Student: The target is an antibiotic biosynthesis monooxygenase from Bacillaceae: MIRVVCKAKLKPGVNIEEYLEIAREVVLETRKEKGCIMYTLHEDINDPSILTTLEEWEDEESINQHNKSKHILRMVPELRKLRESTEINLYKEVK

The starting nanobody is: QVQLQESGGGLVQAGGSLRLSCAASGNISSLYYMGWYRQAPGKEREFVAAITINGKTDYADSVKGRFTISRDNAKNTVYLQMNSLKPEDTAVYYCASDGLSYWGQGTQVTVSS

Predicted structure:
């Protein structure tokens, strides 16, 4: 199992609902993917312009297929236009 | 914040070769997945090749056997060796990482007949 945190900060003045409309579709399509265990969108409690996905994937292959999927190729470039910055970190559990 | 910088594009005759590079910089604690994507005028972006931090590779059918992706983890750099180039390979080539959230500015590859 691989856990992912994708933290996005939106550009100043961006319409947050425009971002959420696209991001919600990404969530819905990604949850249909084989090997997607969890894919959830969150707003930072203190800053509504910081939007974070918390993700769980079965394995490396699941993430590889995600990165090639049509919905990601179509929609993530549109999200990126609205982001000032993005930070992605991948984790595995330490037993 | 991660920044990706592509280089190595240019004009080449059909049958020729080019080697693209993608250097990653910034807060790069781990770049698990790095890949090449391309977009020709009037077409959608498409997957070309990818490599994971563990060296597992994947290729689009249209480039398999002609293109080779490799990675130098110490330099945080990924390479795309493109051999036997065809006019159909003409496109802007983009380096992308981790869910396509990190994306380069692109480098133009033009293959003339």
């Amino acid at each position: 199992m691989i856990r992912v945190v994708c933290k996005a900060k939106l550009k100043p003045g961006v319409n947050i609902e425009e971002y959420l409309e696209i991001a919600r579709e990404v969530v819905l399509e990604t949850r249909k993917e084989k090997g997607c265990i969890m894919y959830t969108l969150h707003e930072d409690i203190n800053d509504p312009s910081i939007l974070t996905t918390l993700e769980e994937w079965e394995d490396e292959e699941s993430i590889n297929q995600h990165n090639k999927s049509k919905h990601i190729l179509r929609m993530v470039p549109e999200l990126r236009k609205l982001r000032e910055s993005t930070e992605i970190n991948l984790y595995k559990e330490v037993k | 914040q991660v920044q990706l910088q592509e280089s190595g594009g240019g004009l080449v005759q059909a049958g020729g070769s080019l080697r693209l590079s993608c250097a990653a910089s910034g807060n790069i604690s781990s770049l698990y997945y790095m890949g090449w994507y391309r977009q020709a005028p009037g077409k959608e972006r498409e997957f070309v090749a990818a490599i994971t931090i563990n060296g597992k590779t994947d290729y689009a059918d249209s480039v398999k056997g002609r293109f080779t992706i490799s990675r130098d983890n110490a330099k945080n750099t990924v390479y795309l060796q493109m051999n036997s180039l065809k006019p159909e390979d003409t496109a802007v080539y983009y380096c992308a990482s981790d869910g396509l959230s990190y994306w380069g500015q692109g480098t133009q590859v033009t293959v003339s007949s």

Numbering each chain sequentially, where do they meet?

Tutor: At target helices bearing Glu60, Asn67 and Leu73, and a target strand including Thr86 and Ile88. The structures and binding effects, however plausible, are predictions rather than measurements. Each mutant is compared with its parent, the best design so far.

Student: K56T and D58E alter the binder's salt-bridge partners for target Glu61 and Lys68. Are they deleterious?

Tutor: Yes, predicted binding falls. No reliable pose emerges, so disrupted charge pairing is only a guess.

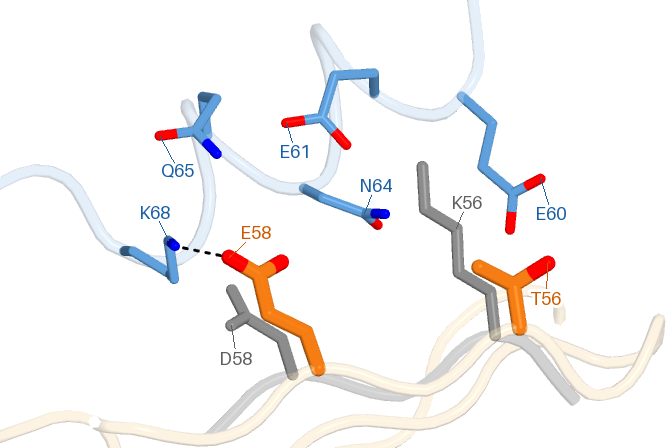
K56T and D58E near target Glu60, Glu61, Asn64 and Lys68, with old side chains gray, new ones orange and target residues blue. Here and below, any dashes link polar atoms that lie close in one sampled model; the text follows the consensus of the predictions, so the two can differ.

Student: Take A50H, K56H and Y102K. Ala50 grazes target Asn64, Lys56 pairs with target Glu61, and Tyr102 hydrogen-bonds to the target strand's backbone. Is this a gain-of-binding mutant?

Tutor: No, it loses much predicted binding. Its placement is uncertain, but lysine may poorly replace a ring lying against the strand.

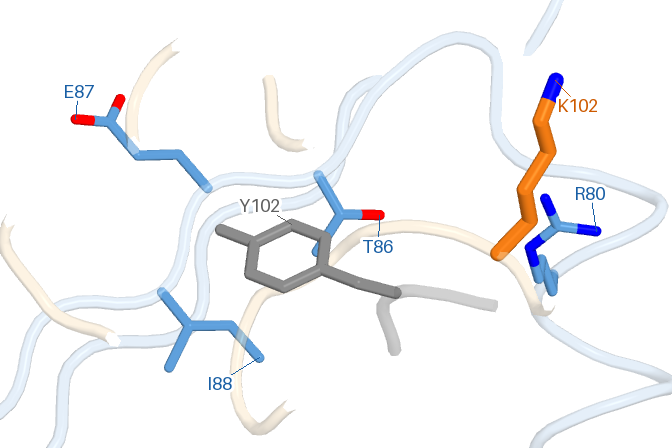
Y102K, overlaid on the parent's pose, near target Thr86, Glu87 and Ile88.

Student: Y32R, A50I and Y102G also involve Tyr32, which touches target Glu60 and Leu90. Does this mutant retain, exceed or fall short of the parent's binding?

Tutor: It is predicted to fall far short, with no dependable pose. Removing two aromatic rings probably costs packing.

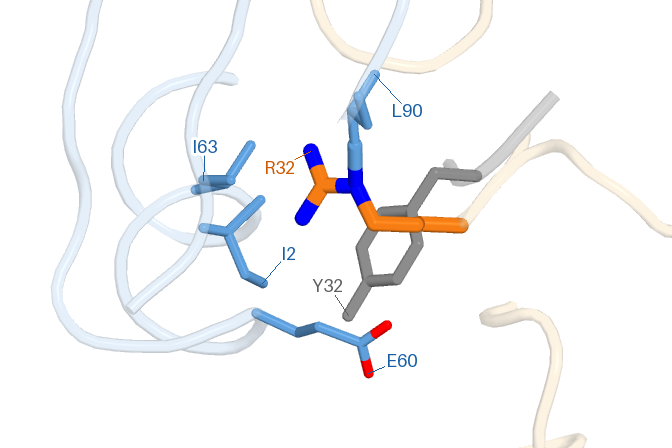
Y32R near target Glu60 and Leu90.

Student: D58H and Y102N replace partners of target Lys68 and the strand. Is binding gained or reduced?

Tutor: Greatly reduced, in the prediction. The pose is unresolved, though every mutant lacking a ring at binder position 102 has fared badly.

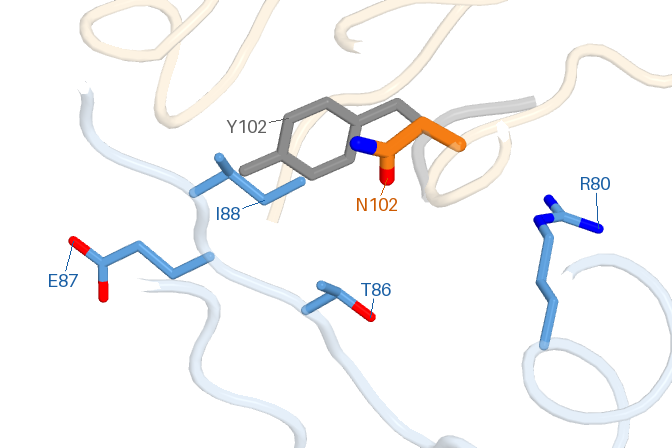
Y102N, overlaid on the parent's pose, near target Thr86, Glu87 and Ile88.

Student: Tyr33 rests on target Asn64 and Asn67, while Ser101 hydrogen-bonds to target Arg83. Which way does binding move with Y33W and S101E?

Tutor: Sharply upward, as computed, making this the parent. Trp33 adds a hydrogen bond to target Asn64. Glu101 forms a salt bridge with target Arg83 and a backbone hydrogen bond to target Arg80. An acid plausibly suits these arginines, but either substitution could drive the gain.

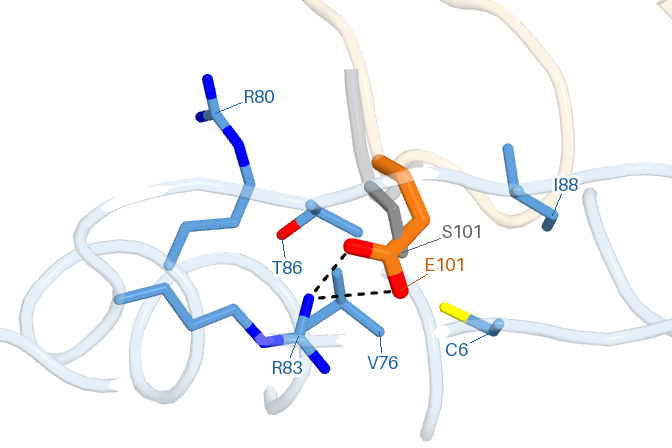
S101E near target Arg80, Arg83 and Thr86.

Student: Ala50 grazes target Asn64, Asn54 hydrogen-bonds to target Glu60, and Gly99's backbone to target Asn67. Are A50V, N54H and G99A deleterious?

Tutor: Yes, severely, by prediction. Both hydrogen bonds disappear, as does Trp33's to target Asn64, suggesting that the added bulk unsettles the fit along the helix.

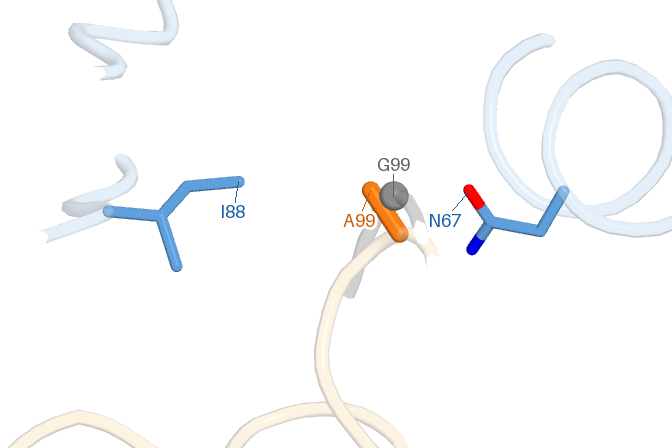
G99A near target Asn67 and Ile88.

Student: Ser29 hydrogen-bonds to target Asn89, and Tyr32 and Thr52 to target Glu60. Do S29Y, Y32V and T52N make a gain-of-binding mutant?

Tutor: No, modelled binding drops steeply. Asn52 keeps its bond, but Val32 has no hydroxyl to offer and Tyr29 finds no stable partner. Those lost polar contacts may be responsible.

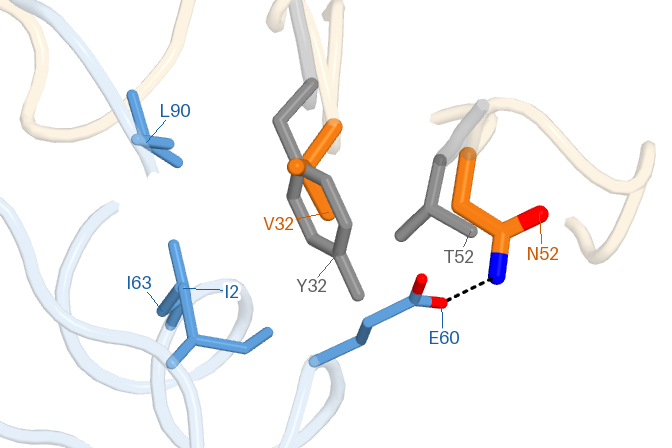
Y32V and T52N near target Glu60, Ile63 and Leu90.

Student: Gly99 and Leu100 meet target Asn67, and the leucine also touches target Ile72 and Leu73. Does G99R with L100F match the parent?

Tutor: Its expected binding falls far short. Arg99 gains a salt bridge with target Glu55, but Phe100 keeps only target Leu73. The larger side chains may fit poorly despite the favorable charge.

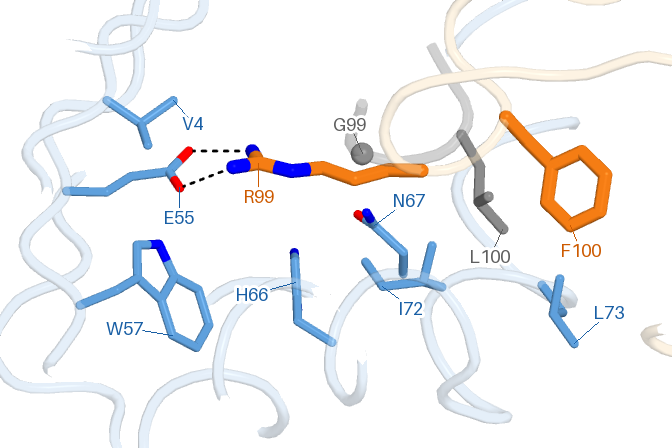
G99R and L100F near target Glu55, His66, Ile72 and Leu73.

Student: Ser30 skims the target strand, Thr52 bonds to target Glu60, and Glu101 pairs with target Arg83. Is binding gained or reduced with S30H, T52H and E101M?

Tutor: Predicted binding is much reduced. Methionine cannot form that salt bridge, but without a trustworthy pose the cause stays open.

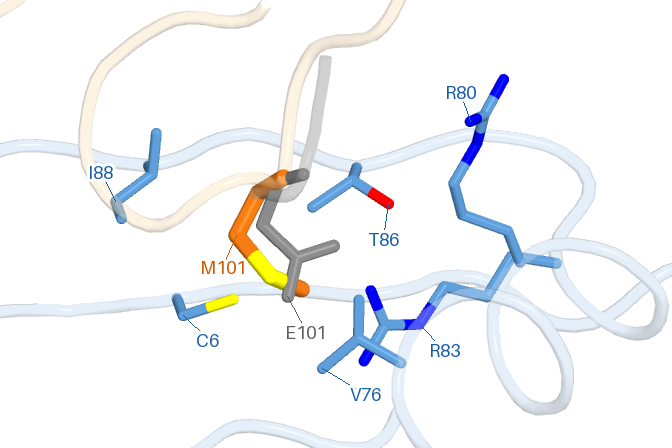
E101M near target Arg80 and Arg83.

Student: Ile53 has no lasting contact, Asp98 touches target Ile88 and Leu90, and Gly99 bonds to target Asn67. Where do I53S, D98M and G99E take binding?

Tutor: Upward, in the model, and all three carry forward. Ser53 stays free, while Met98 adds target Ile63, probably suiting this hydrophobic patch better than an acid. Glu99 keeps the backbone bond and touches target His66, but sits near like-charged target Glu55, so it may not itself help.

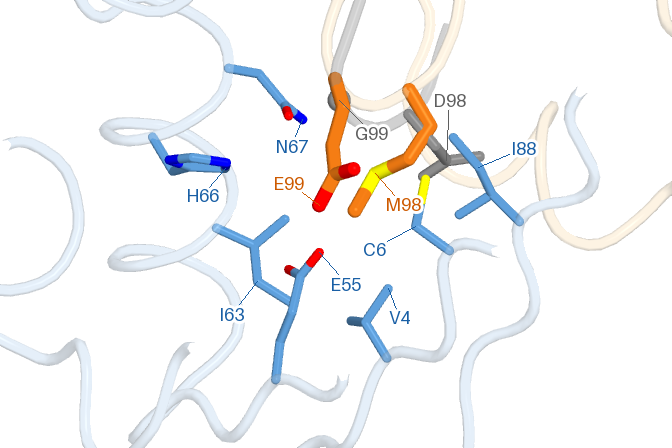
D98M and G99E near target Glu55, Ile63, His66 and Ile88.

Student: Ser30 now hydrogen-bonds to target Ile88's backbone, and Met98 occupies that patch. Are S30L and M98Q deleterious?

Tutor: Yes, computed binding weakens. Leu30 keeps contact without the bond. Gln98 bonds to target Asn67 but leaves target Ile63 and Ile88. Either loss could matter.

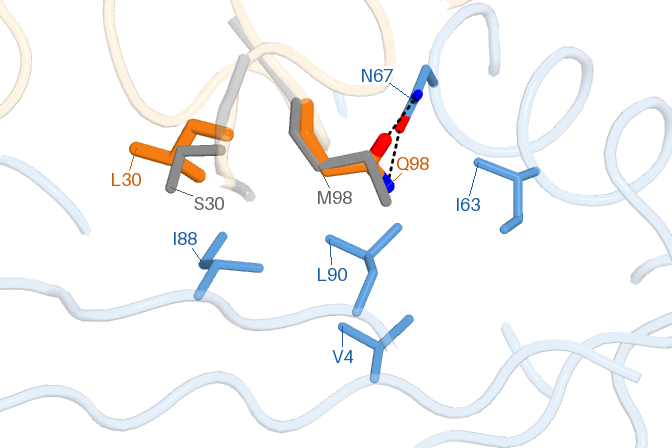
S30L and M98Q near target Ile63, Asn67, Ile88 and Leu90.

Student: T52N, E99Y and L100F change residues touching target Glu60, His66 and Ile72, respectively. Should this count as a gain-of-binding mutant?

Tutor: No, a large loss is predicted. Tyr99 packs broadly and bonds to target Glu55, yet Phe100 again loses target Ile72, and Trp33 and Tyr37 lose hydrogen bonds. Local gains seem to come at the wider interface's expense.

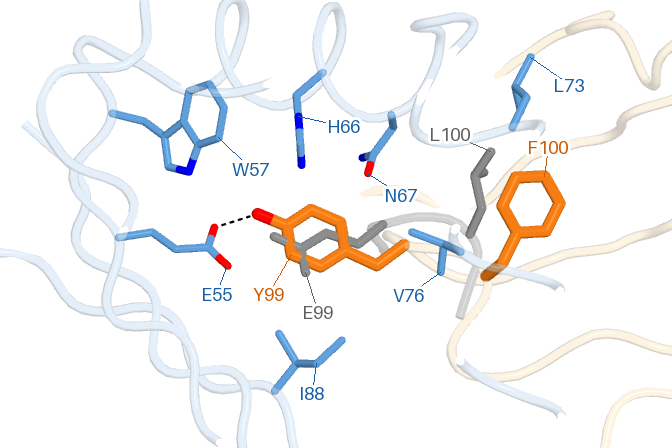
E99Y and L100F near target Glu55, His66, Asn67 and Leu73.

Student: Asn54 and Lys56 now only brush target Glu60, and Tyr102 bonds to target Thr86's backbone. How does the N54F, K56S, Y102W mutant compare with the parent?

Tutor: It exceeds the parent's predicted binding and replaces it. Trp102 lies against target Thr86 and Ile88, while Phe54 and Ser56 remain marginal. Ser29 gains a bond to target Leu90's backbone, and Met98 reaches target Val4. The broader ring may help, though its effect isn't isolated.

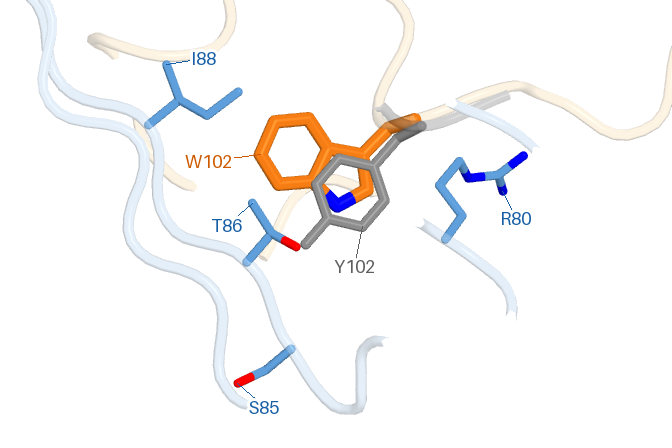
Y102W near target Thr86 and Ile88.

Student: S29I, S56H and E101Q replace that strand-bonding serine, the marginal serine and the partner of target Arg83. Is binding gained or reduced?

Tutor: Heavily reduced, as modelled. Gln101 hydrogen-bonds to target Arg83 without a salt bridge, Ile29 loses the backbone bond, and His56 stays peripheral. Charge and strand bonding probably both count.

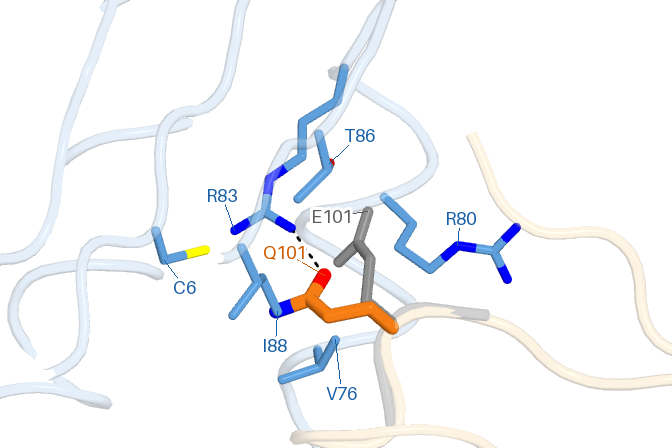
E101Q near target Arg80, Arg83 and Thr86.

Student: Ser30 bonds to target Ile88, Glu99 touches target His66 and Ile88, and Leu100 meets target Ile72 and Leu73. In which direction do S30H, E99S and L100I shift binding?

Tutor: Steeply downward, by prediction, although His30 keeps the bond and Ile100 adds contacts. The cause may be lost packing at Ser99, or Asn27 and Ser29 losing their existing strand bonds.

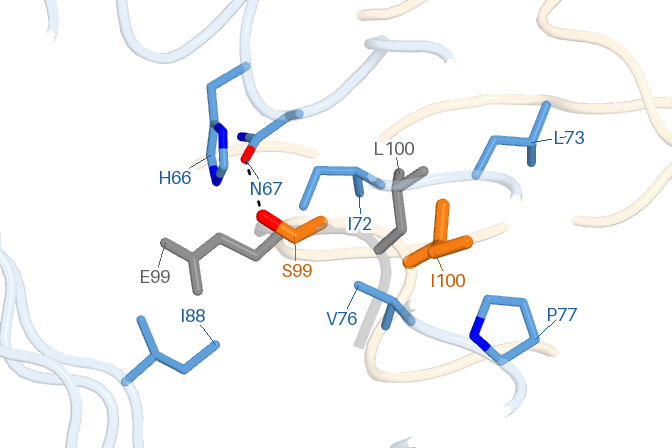
E99S and L100I near target His66, Asn67, Ile72 and Leu73.

Student: Are S29A, S30M and S56A deleterious? They remove both serines bonding to the target strand, plus the one near target Glu60.

Tutor: Yes, expected binding declines. Met30 touches target Ile88 and the alanines contact little. Both backbone bonds vanish, which likely explains it.

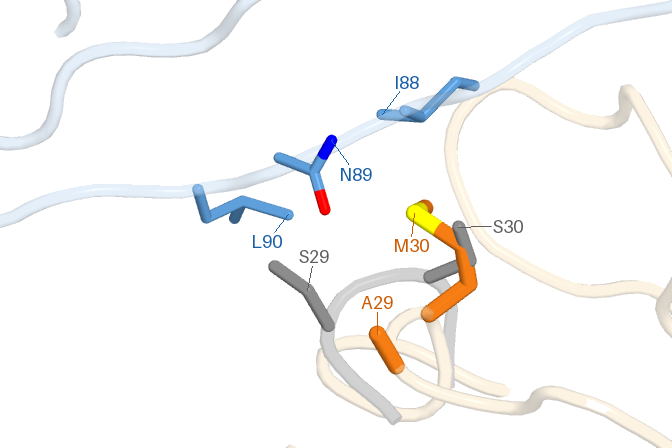
S29A and S30M near target Ile88, Asn89 and Leu90.

Student: Ala50 borders target Asn64, Met98 covers the hydrophobic patch, and Glu101 holds target Arg83. Do A50S, M98Q and E101F yield a gain of binding?

Tutor: No, the computed loss is large. Ser50 bonds to target Asn64, but Gln98 keeps only target Ile88, and Phe101 packs without a salt bridge. Positions 98 and 101 appear to need the opposite polarities.

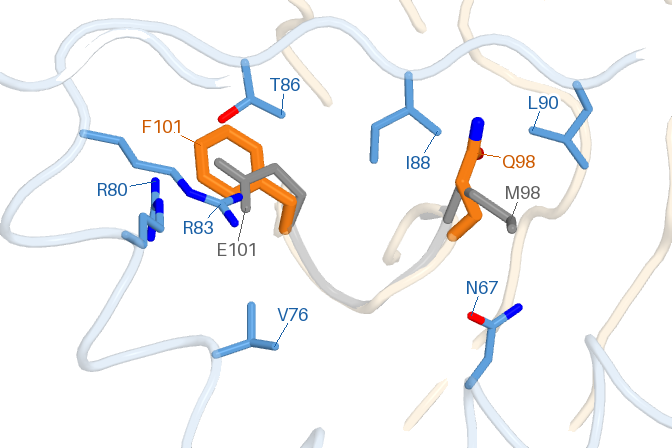
M98Q and E101F near target Arg80, Arg83, Ile88 and Leu90.

Student: Ser30 bonds to target Ile88's backbone, and Ser56 grazes target Glu60. Is the parent's binding retained with S30V and S56V?

Tutor: It falls short in the prediction. Both valines pack against those partners, but positions 29 and 30 lose their bonds to the target backbone, which packing apparently cannot replace.

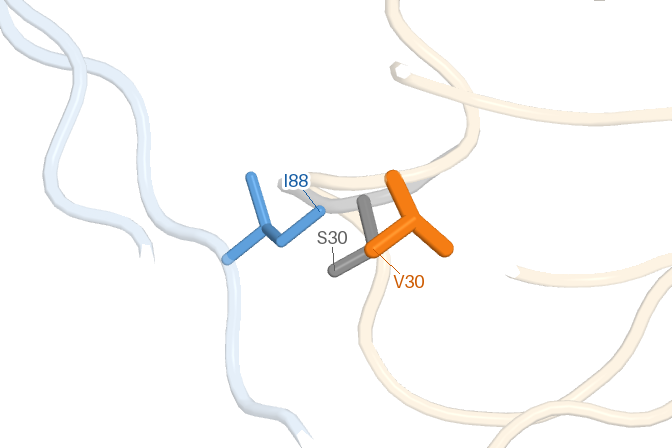
S30V near target Ile88.

Student: Thr52 bonds to target Glu60, Ser56 lies nearby, and Leu100 contacts target Ile72 and Leu73. Which way does binding go with T52V, S56E and L100W?

Tutor: Far downward, as computed. Val52 loses the bond, Glu56 brings like charge toward target Glu60, and Trp100 keeps its partners while neighboring Met98 and Glu99 shed contacts. Any of these might contribute.

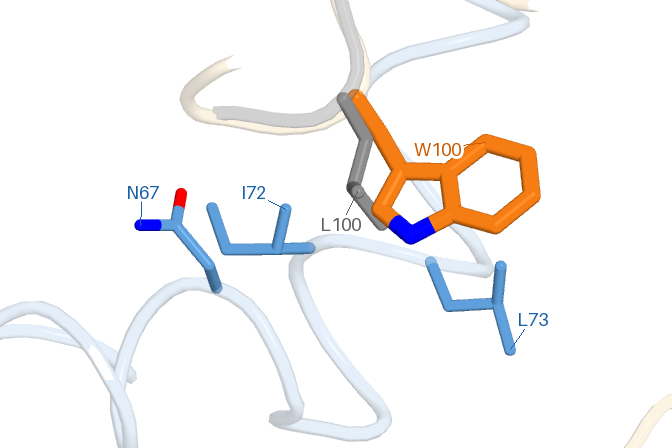
L100W near target Asn67, Ile72 and Leu73.

Student: Which design is best overall?

Tutor: The one carrying Y33W, I53S, N54F, K56S, D98M, G99E, S101E and Y102W, with a confidently modelled interface and far better predicted binding than the start: QVQLQESGGGLVQAGGSLRLSCAASGNISSLYWMGWYRQAPGKEREFVAAITSFGSTDYADSVKGRFTISRDNAKNTVYLQMNSLKPEDTAVYYCASMELEWWGQGTQVTVSS

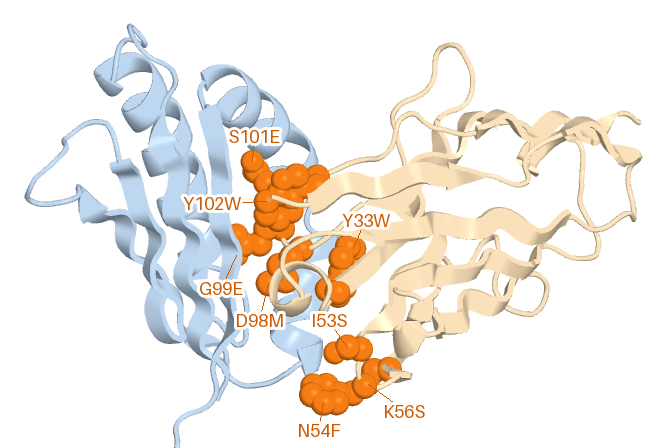
The final complex, with target pale blue, binder pale orange and substituted side chains as orange spheres.

Student: What does this target want from a binder?

Tutor: In CDR3, the predictions favor hydrophobic Met98 against target Val4, Ile63, Ile88 and Leu90, and moderately sized Leu100 against target Ile72 and Leu73. They favor an acid at 101 for target Arg83 and a large aromatic at 102 along the strand.

Elsewhere, they favor hydrogen bonding: small Ser29 and Ser30 to the target strand's backbone, Tyr32 and Thr52 to target Glu60, and Trp33 and Asp58 to target Asn64, with Asp58 also pairing with target Lys68.

They discourage hydrophobic replacements for those serines, polar residues at 98, aromatics at 100, neutralizing 101 and removing the ring at 102. Because the substitutions come in groups, each preference remains an inference.